Engineer: The target is an HMA domain-containing protein from unclassified Collinsella: MPHYPYSDELLIGGMSCCGCAQNVTNALNALDGIWATVTYTDHTACIRSKNPIDREVLEAAVRDAGYYVIKP

The starting nanobody, numbered sequentially along its chain, is: QVQLVESGGGLVQAGGSLRLSCTASGRDVDDFDMAWFRQAPGKEREFLATVFWHDDNTYYMDSVKGRFTISRDKGKNTVYLQMDSLKPEDTAVYYCTAHDEDDPNAEYWGQGTQVTVSS

Folding the sequences together gives this model.
């Protein structure tokens, strides 16, 4: 957390329950150097990272978990 | 398969308003997330607004917040974009999108409708 200077915000589609938010959280946090917090009610994932964020990598992780990113 | 058709575009003076419509056919999209994008000449497509099917919550980019309103009529398989206080910089082709929440790869795009805002 303290040394994660890069940030982004994603809109997440396909989350129909609060358990879905945990699945997205787990998928994003499995990425090296990524710290993510997913808010089910706001449909958002707040991303912090050690290195500049590759949006395509984040989007692929979300998709592989069964969800998708709406906002680029 | 889903076909999306946008309508309601045209020429309008700065400060004016337009209401865009997007109607889905081929399949019911009541349980899809719906969104609007636009693309100005020589620029990349820009996300504008979305409405989530699950809770009907909305999200707007800062550039259009307070001026544009997304809404939908689930009974008519239609999503709308009300555009108020239009500026010449809003000139673009406007695209409607629909995303099946059950299939992360099932994203559909309309052909677009031209909006031209004159000064």
């Amino acid at each position: 957390m303290p040394h994660y200077p890069y940030s982004d915000e994603l809109l997440i589609g396909g989350m129909s329950c609060c358990g879905c938010a945990q699945n997205v959280t787990n998928a994003l946090n499995a990425l090296d150097g990524i710290w993510a917090t997913v808010t089910y009610t706001d449909h958002t994932a707040c991303i912090r990272s050690k290195n500049p964020i590759d949006r395509e990598v984040l989007e692929a992780a979300v998709r592989d978990a069964g969800y998708y990113v709406i906002k680029p | 398969q889903v076909q999306l058709v946008e309508s309601g575009g045209g020429l309008v003076q700065a400060g004016g308003s337009l209401r865009l419509s997007c109607t889905a056919s081929g399949r019911d999209v009541d349980d899809f997330d719906m969104a609007w994008f636009r693309q100005a000449p020589g620029k990349e497509r820009e996300f504008l607004a979305t409405v989530f099917w699950h809770d009907d919550n909305t999200y707007y980019m800062d550039s259009v917040k307070g001026r544009f309103t997304i809404s939908r009529d689930k009974g008519k398989n239609t999503v709308y974009l009300q555009m108020d206080s239009l500026k010449p910089e809003d000139t673009a082709v406007y695209y409607c999108t629909a995303h099946d929440e059950d299939d992360p790869n099932a994203e559909y795009w309309g052909q677009g409708t031209q909006v031209t805002v004159s000064s």

Analyst: All the structures and outcomes here are predicted rather than measured, and real binding may differ.

Engineer: In the first round the nanobody gets Asp55Gly + Asn57Pro. Does that raise affinity over the starting design?

Analyst: No, predicted affinity falls. In the starting CDR2 loop, Asp55 hydrogen-bonds to target His43, and Asn57 to the backbone of target Thr41. Neither replacement has a side chain that can make those bonds, and the variant has no reliable placement on the target. Glycine also loosens a backbone while proline restricts it, so loop shape may suffer too.

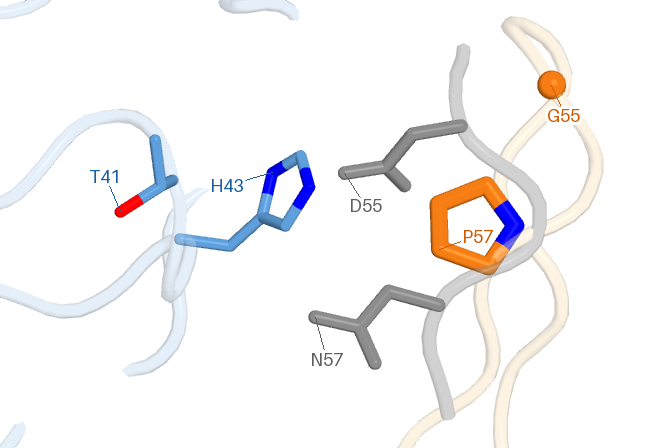
Asp55Gly + Asn57Pro near target Thr41 and His43, with old side chains gray, new ones orange and target residues blue. The close-ups each come from a single predicted structure, whose polar contacts are dashed; the text goes by what most predictions agree on, which may be fewer bonds.

Engineer: Any binding penalty from Asp100Gly?

Analyst: None is predicted, and no bonus either, so the starting design remains the current lead. Asp100 in CDR3 only grazes target Tyr68, and glycine makes no lasting contact. Binder Glu101 gains a hydrogen bond to target Ser16, while binder Phe37, Tyr59 and Pro104 lose contact with target Pro72, Glu9 and Arg63, respectively. These shifts may cancel out.

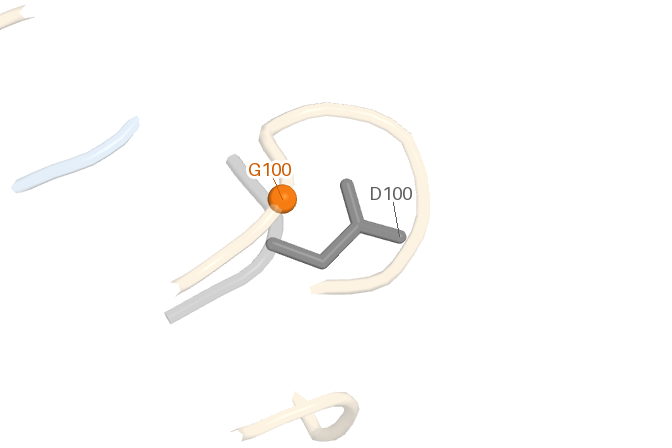
Asp100Gly, with no target residue near enough to be drawn.

Engineer: How would you characterise the impact of Glu101Ser on the bound state?

Analyst: The modelled bound state is stabilised, and this becomes the current lead. Both side chains merely brush target Gly14 and Tyr68, and binder Phe47 loses its packing with target Pro72, so the contacts don't explain the gain. Possibly it helps to remove a charge that sits near the interface without a partner.

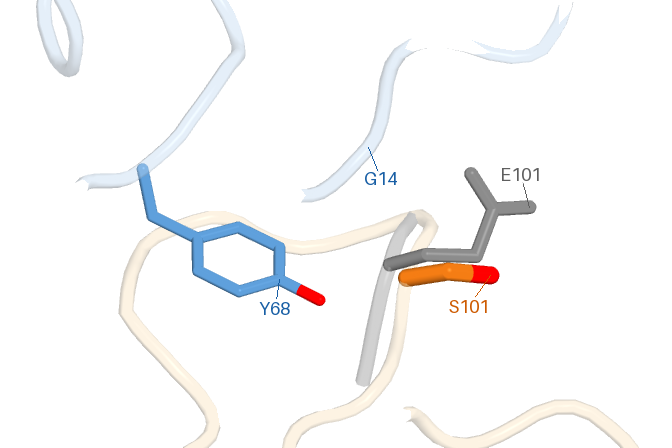
Glu101Ser beside target Gly14 and Tyr68.

Engineer: Would Phe52Leu + Asp55Tyr + Asp100Gly be a gain or a loss for binding?

Analyst: A large predicted loss, with no dependable binding arrangement. In the current lead, CDR2 Phe52 rests against target Leu11, His43 and Ile70. Leucine stays hydrophobic but lacks the flat ring, while tyrosine puts bulk where binder Asp55 bonds to target His43. Asp100Gly is neutral alone on the starting design, which casts suspicion on the CDR2 edits.

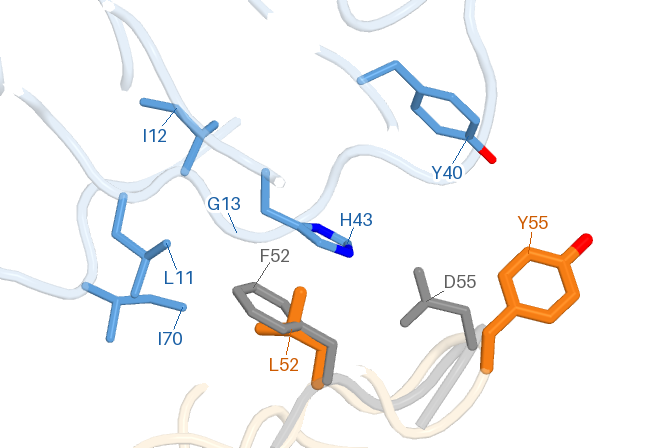
Phe52Leu + Asp55Tyr laid onto the earlier design's pose, near target Leu11, Tyr40, His43 and Ile70.

Engineer: Compared with the current lead, does His54Asn + Pro104Ile improve binding?

Analyst: No, predicted binding declines. His54 in CDR2 hydrogen-bonds to the target's Met15 backbone and lies against its Ser16, whereas asparagine only skims target Met15, Tyr40 and His43. In CDR3, isoleucine keeps proline's contacts with target Arg63 and Tyr67 but trades Gly66 for Tyr68. Either edit could be responsible.

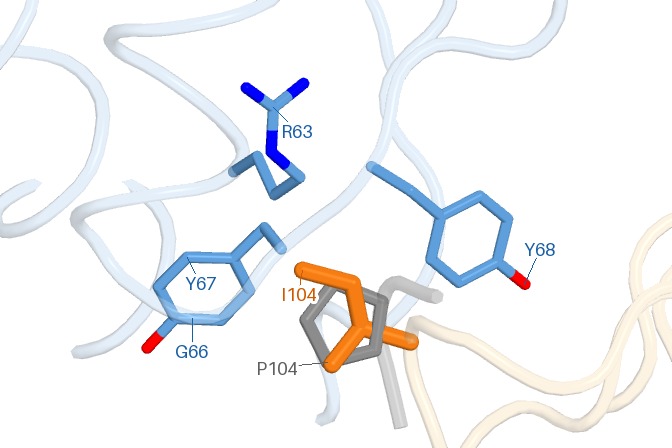
Pro104Ile among target Arg63, Gly66, Tyr67 and Tyr68.

Engineer: Is Phe52Asn a gain-of-affinity edit?

Analyst: No, computed affinity drops sharply, and the nanobody can no longer be placed with confidence. This edit isolates binder position 52. A small polar amide is probably a poor substitute for a ring that covers the target's hydrophobic Leu11 and Ile70 and meets its His43.

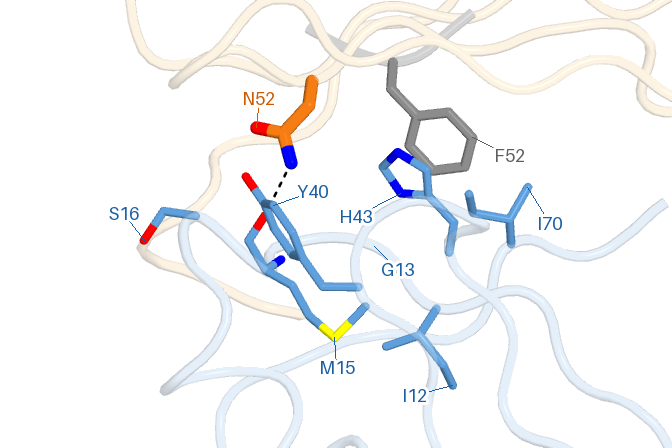
Phe52Asn with nearby target residues, including Gly13, His43 and Ile70.

Engineer: Does Phe52Gln + Asn105Pro carry a binding penalty?

Analyst: Yes, a heavy one is predicted, and no convincing complex emerges. Glutamine is longer than asparagine but still polar, so it probably suits target Leu11 and Ile70 no better. Binder Asn105 has only a glancing contact with target Arg63, though proline there might distort CDR3.

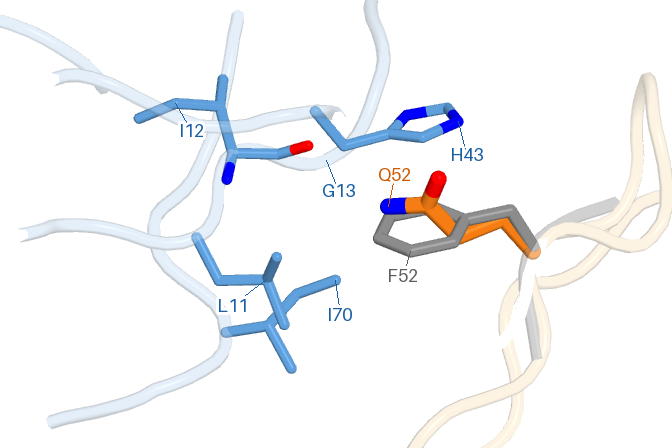
Phe52Gln laid onto the earlier design's pose, near target Leu11, His43 and Ile70.

Engineer: What does His99Tyr + Ser101Gly + Asn105Ser do to the bound state?

Analyst: It is expected to destabilise it. Binder Tyr99 keeps histidine's packing against target Tyr68, adds a backbone hydrogen bond to it and reaches target Ile70. Binder Gly101 stays peripheral, while Ser105 and Pro104 lose touch with target Arg63. Extra CDR3 flexibility might outweigh the new contacts, but the edits cannot be judged separately.

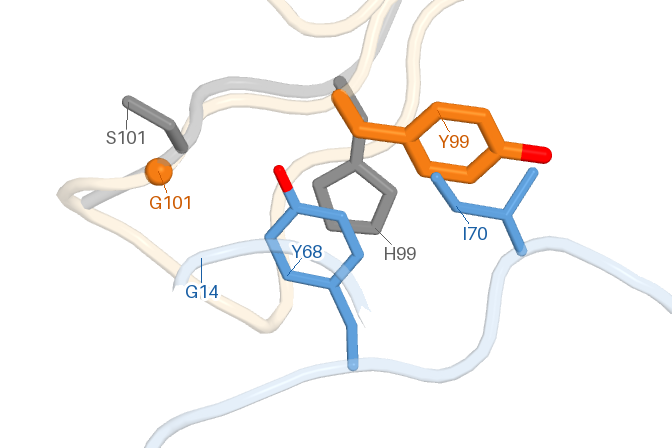
His99Tyr + Ser101Gly beside target Gly14, Tyr68 and Ile70.

Engineer: Is His54Phe + Ser101Ala a gain or a loss?

Analyst: A loss in predicted binding. Phenylalanine still lies against target Ser16, but lacks the ring nitrogens that let histidine bond to the target's Met15 backbone. Alanine grazes only target Gly14, and binder Phe37 parts from target Pro72. Any of these changes could contribute.

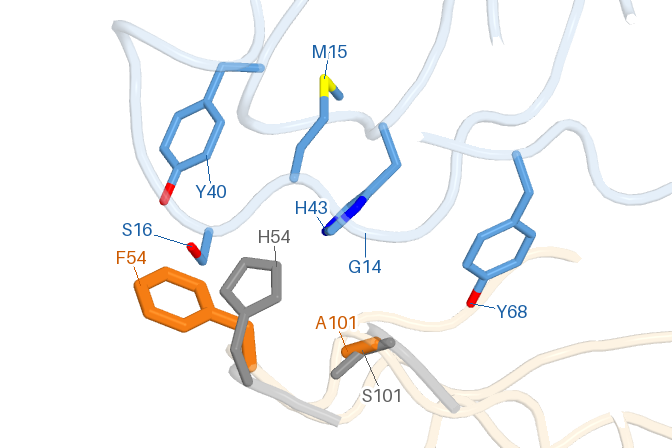
His54Phe + Ser101Ala near target Gly14, Met15, Ser16 and Tyr68.

Engineer: Does the Thr50Trp + Ser101Phe version bind better than the current lead?

Analyst: No, modelled binding declines steeply, leaving no trustworthy pose. Thr50 in CDR2 sits just within reach of target Leu11 and Ile70, the patch that binder Phe52 covers. Tryptophan may be too large for that space, although the new ring at binder position 101 could also interfere.

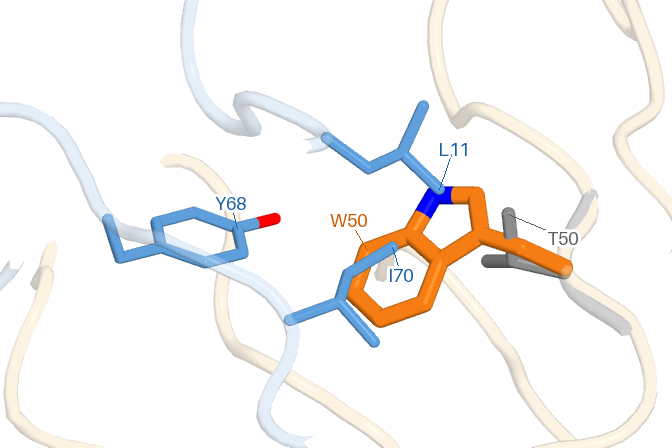
Thr50Trp near target Leu11, Tyr68 and Ile70.

Engineer: Does Pro104Lys increase affinity?

Analyst: No, it reduces predicted affinity. Proline nestles against target Arg63, Gly66 and Tyr67. Lysine exchanges the Tyr67 contact for target Tyr68 and adds a hydrogen bond to the Arg63 backbone. That bond may not repay the cost of holding a long, flexible, positive side chain beside a positive arginine.

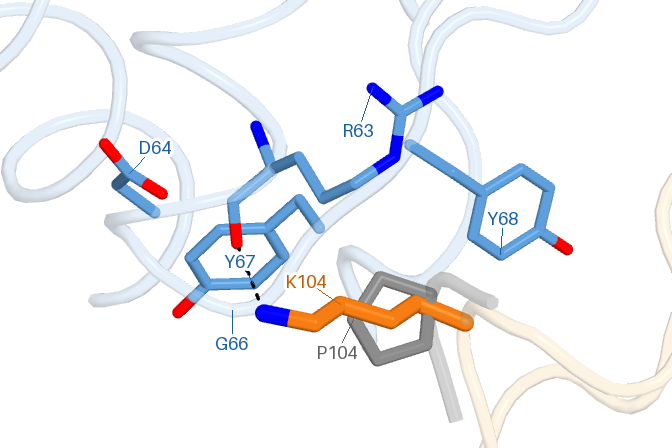
Pro104Lys among target Arg63, Asp64, Gly66, Tyr67 and Tyr68.

Engineer: Any binding penalty from Asp33Gly + Ser101Asn?

Analyst: Yes, a large computed penalty, and the nanobody's placement becomes uncertain. Asp33 in CDR1 hydrogen-bonds to target Tyr68, and glycine removes its carboxylate. Binder Ser101 has only faint contacts, so the aspartate is the likelier cause, though this pair cannot establish that.

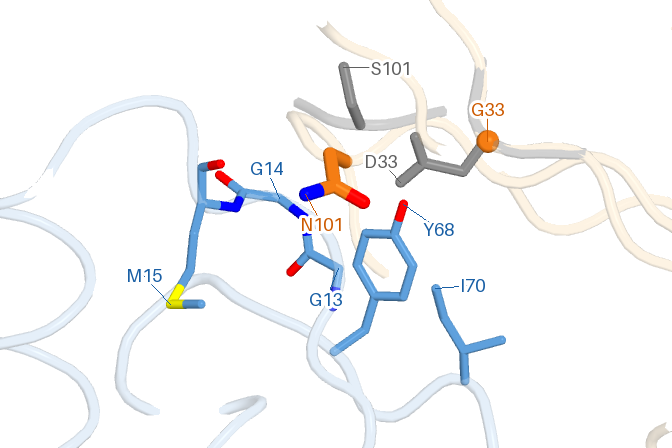
Asp33Gly + Ser101Asn laid onto the earlier design's pose, near target Gly14, Tyr68 and Ile70.

Engineer: How does His54Pro + Tyr59Lys + Pro104Val affect the bound state?

Analyst: The predicted bound state is stabilised, and all three edits enter the current lead. Binder Pro54 keeps the contact with target Ser16 but gives up the bond to Met15. Binder Lys59 still meets target Leu11, and replaces tyrosine's hydrogen bonds to target Glu9 and Lys71 with one to the Asp42 backbone. Binder Val104 keeps proline's partners and adds target Tyr68, suggesting that a compact branched side chain fits there.

Neighbours shift too: binder Trp53 settles against target Ser16 and binder Thr50 against target Ile70, while framework Phe47 and Met61 leave target Lys71. No single edit can take the credit.

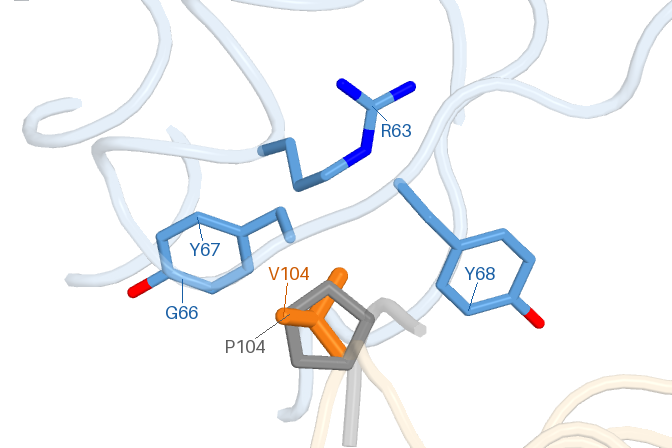
Pro104Val among target Arg63, Gly66, Tyr67 and Tyr68.

Engineer: Would Phe52Leu + Asp55Asn + Asn105Asp be a gain or a loss?

Analyst: A severe loss of expected binding, with no well-defined complex. Leucine again removes the ring from target Leu11, His43 and Ile70. Asparagine neutralises the binder aspartate that bonds to His43, and binder position 105, which hardly reaches target Arg63, becomes negative. The ring is the main suspect, given the Phe52Asn result.

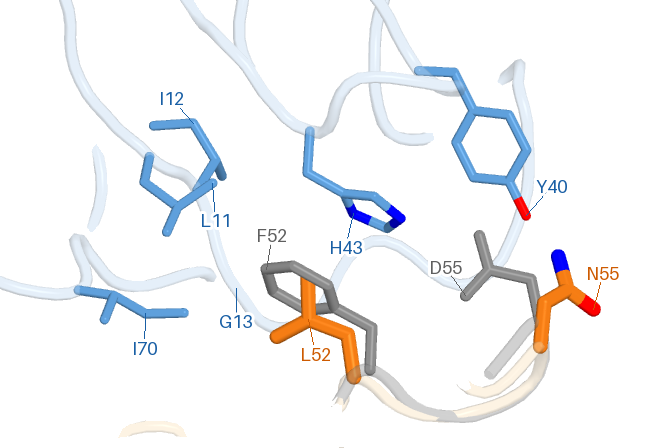
Phe52Leu + Asp55Asn near target Leu11, Tyr40, His43 and Ile70.

Engineer: Against the current lead, does Asp33Val improve binding?

Analyst: No, predicted binding declines greatly, and no reliable pose remains. In the current lead, binder Asp33 hydrogen-bonds to both the target's Gly14 backbone and its Tyr68, and also lies against that tyrosine. Valine is roughly similar in size, but its side chain cannot hydrogen-bond, which suggests that this position depends on polar chemistry.

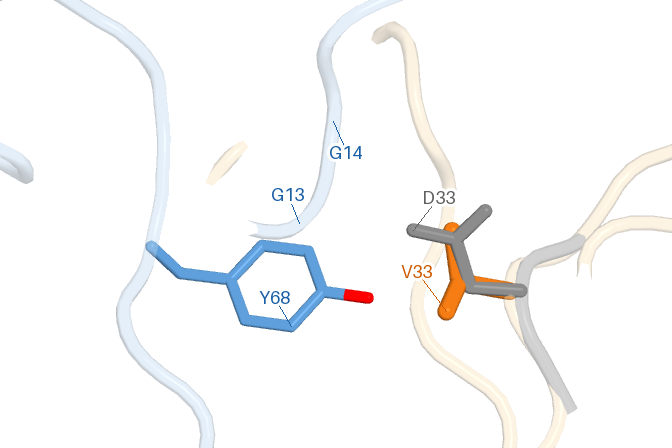
Asp33Val laid onto the earlier design's pose, near target Gly13, Gly14 and Tyr68.

Engineer: Is Phe52Ile a gain-of-affinity edit?

Analyst: No, modelled affinity is far lower. Isoleucine still meets target His43 and Ile70 but misses Leu11. Binder Asp33 also loses its bond to target Gly14, and binder Phe47 its contact with target Ile70. Hydrophobicity alone seems insufficient: the broad ring may be needed to span the patch and seat its neighbours.

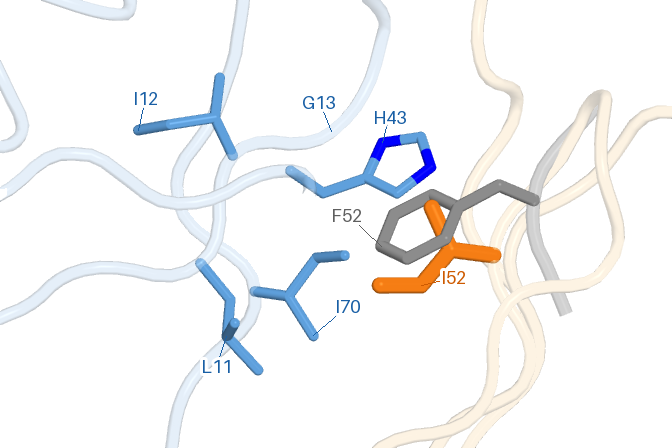
Phe52Ile near target Leu11, Gly13, His43 and Ile70.

Engineer: Is there a binding penalty from Met34Leu + Thr50Val?

Analyst: None; the prediction is a bonus, and the pair joins the current lead. Valine touches target Ile70 as threonine does, but swaps a hydroxyl for a methyl, plausibly a better match for that hydrophobic surface. CDR1 position 34 has no persistent target contact before or after, so any effect there is probably indirect. Their separate shares are unknown.

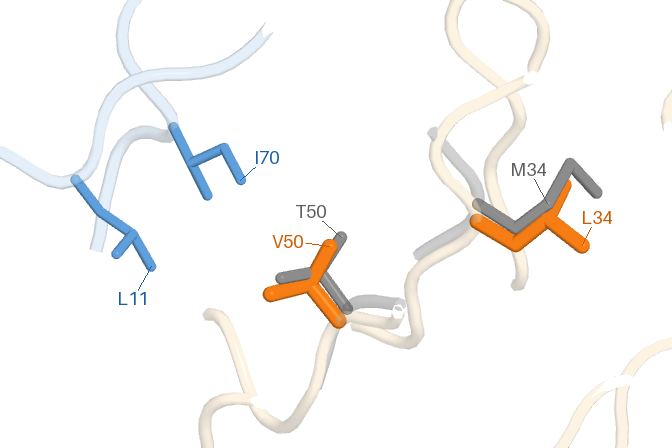
Met34Leu + Thr50Val with target Leu11 and Ile70.

Engineer: How would you characterise the impact of Lys59Tyr + Ser101Leu on the bound state?

Analyst: The computed bound state is stabilised, making this the current lead. The restored binder Tyr59 lies against target Leu11 and Thr44, giving up lysine's salt bridge and hydrogen bond with target Asp42. Binder Leu101 presses against target Gly14, which serine only brushes. Binder Phe52 also reaches target Gly13, and binder Asp55 switches its hydrogen bond from target His43 to Tyr40. Better packing may outweigh the lost salt bridge, but neither edit is isolated.

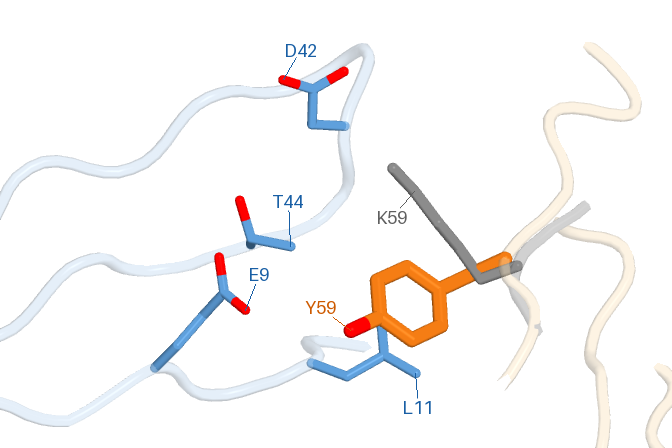
Lys59Tyr near target Glu9, Leu11, Asp42 and Thr44.

Engineer: Which design is best overall?

Analyst: That one, which is predicted to bind far better than the start and has a confidently modelled interface. Its net edits are Met34Leu + Thr50Val + His54Pro + Glu101Leu + Pro104Val.

Its sequence is: QVQLVESGGGLVQAGGSLRLSCTASGRDVDDFDLAWFRQAPGKEREFLAVVFWPDDNTYYMDSVKGRFTISRDKGKNTVYLQMDSLKPEDTAVYYCTAHDLDDVNAEYWGQGTQVTVSS

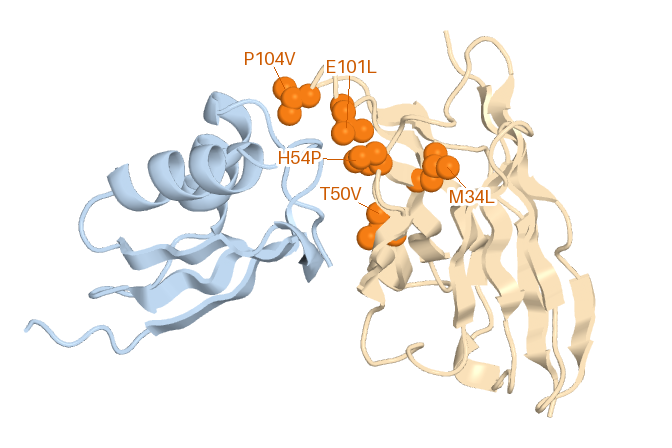
The whole final complex, with the target pale blue, the binder pale orange and side chains that differ from the start as orange spheres.

Engineer: What does this target want from a binder?

Analyst: The predictions most clearly favor two binder anchors: the aromatic ring of Phe52 across target Leu11, Gly13, His43 and Ile70, and the carboxylate of Asp33 bonding to target Tyr68 and the Gly14 backbone. Every variant replacing either fares far worse. Binder Asp55 also looks worth keeping as a partner for target Tyr40 or His43, though it is never changed alone.

Around these, they favor close, mostly nonpolar packing. Binder Phe47, Val50 and Tyr59 cover the target's Leu11 and Ile70 patch, and binder Trp53 and Pro54 meet target Ser16. In CDR3, His99 rests on target Tyr68, Leu101 on target Gly14, and a compact Val104 on target Arg63 and Gly66 through Tyr68. The new side chains among these are supported only in combination.

The predictions argue against polar or aliphatic replacements for binder Phe52, removing the Asp33 carboxylate, glutamate at 101, lysine at 104 and, less certainly, great bulk at 50. An added hydrogen bond or salt bridge does not by itself ensure better predicted binding.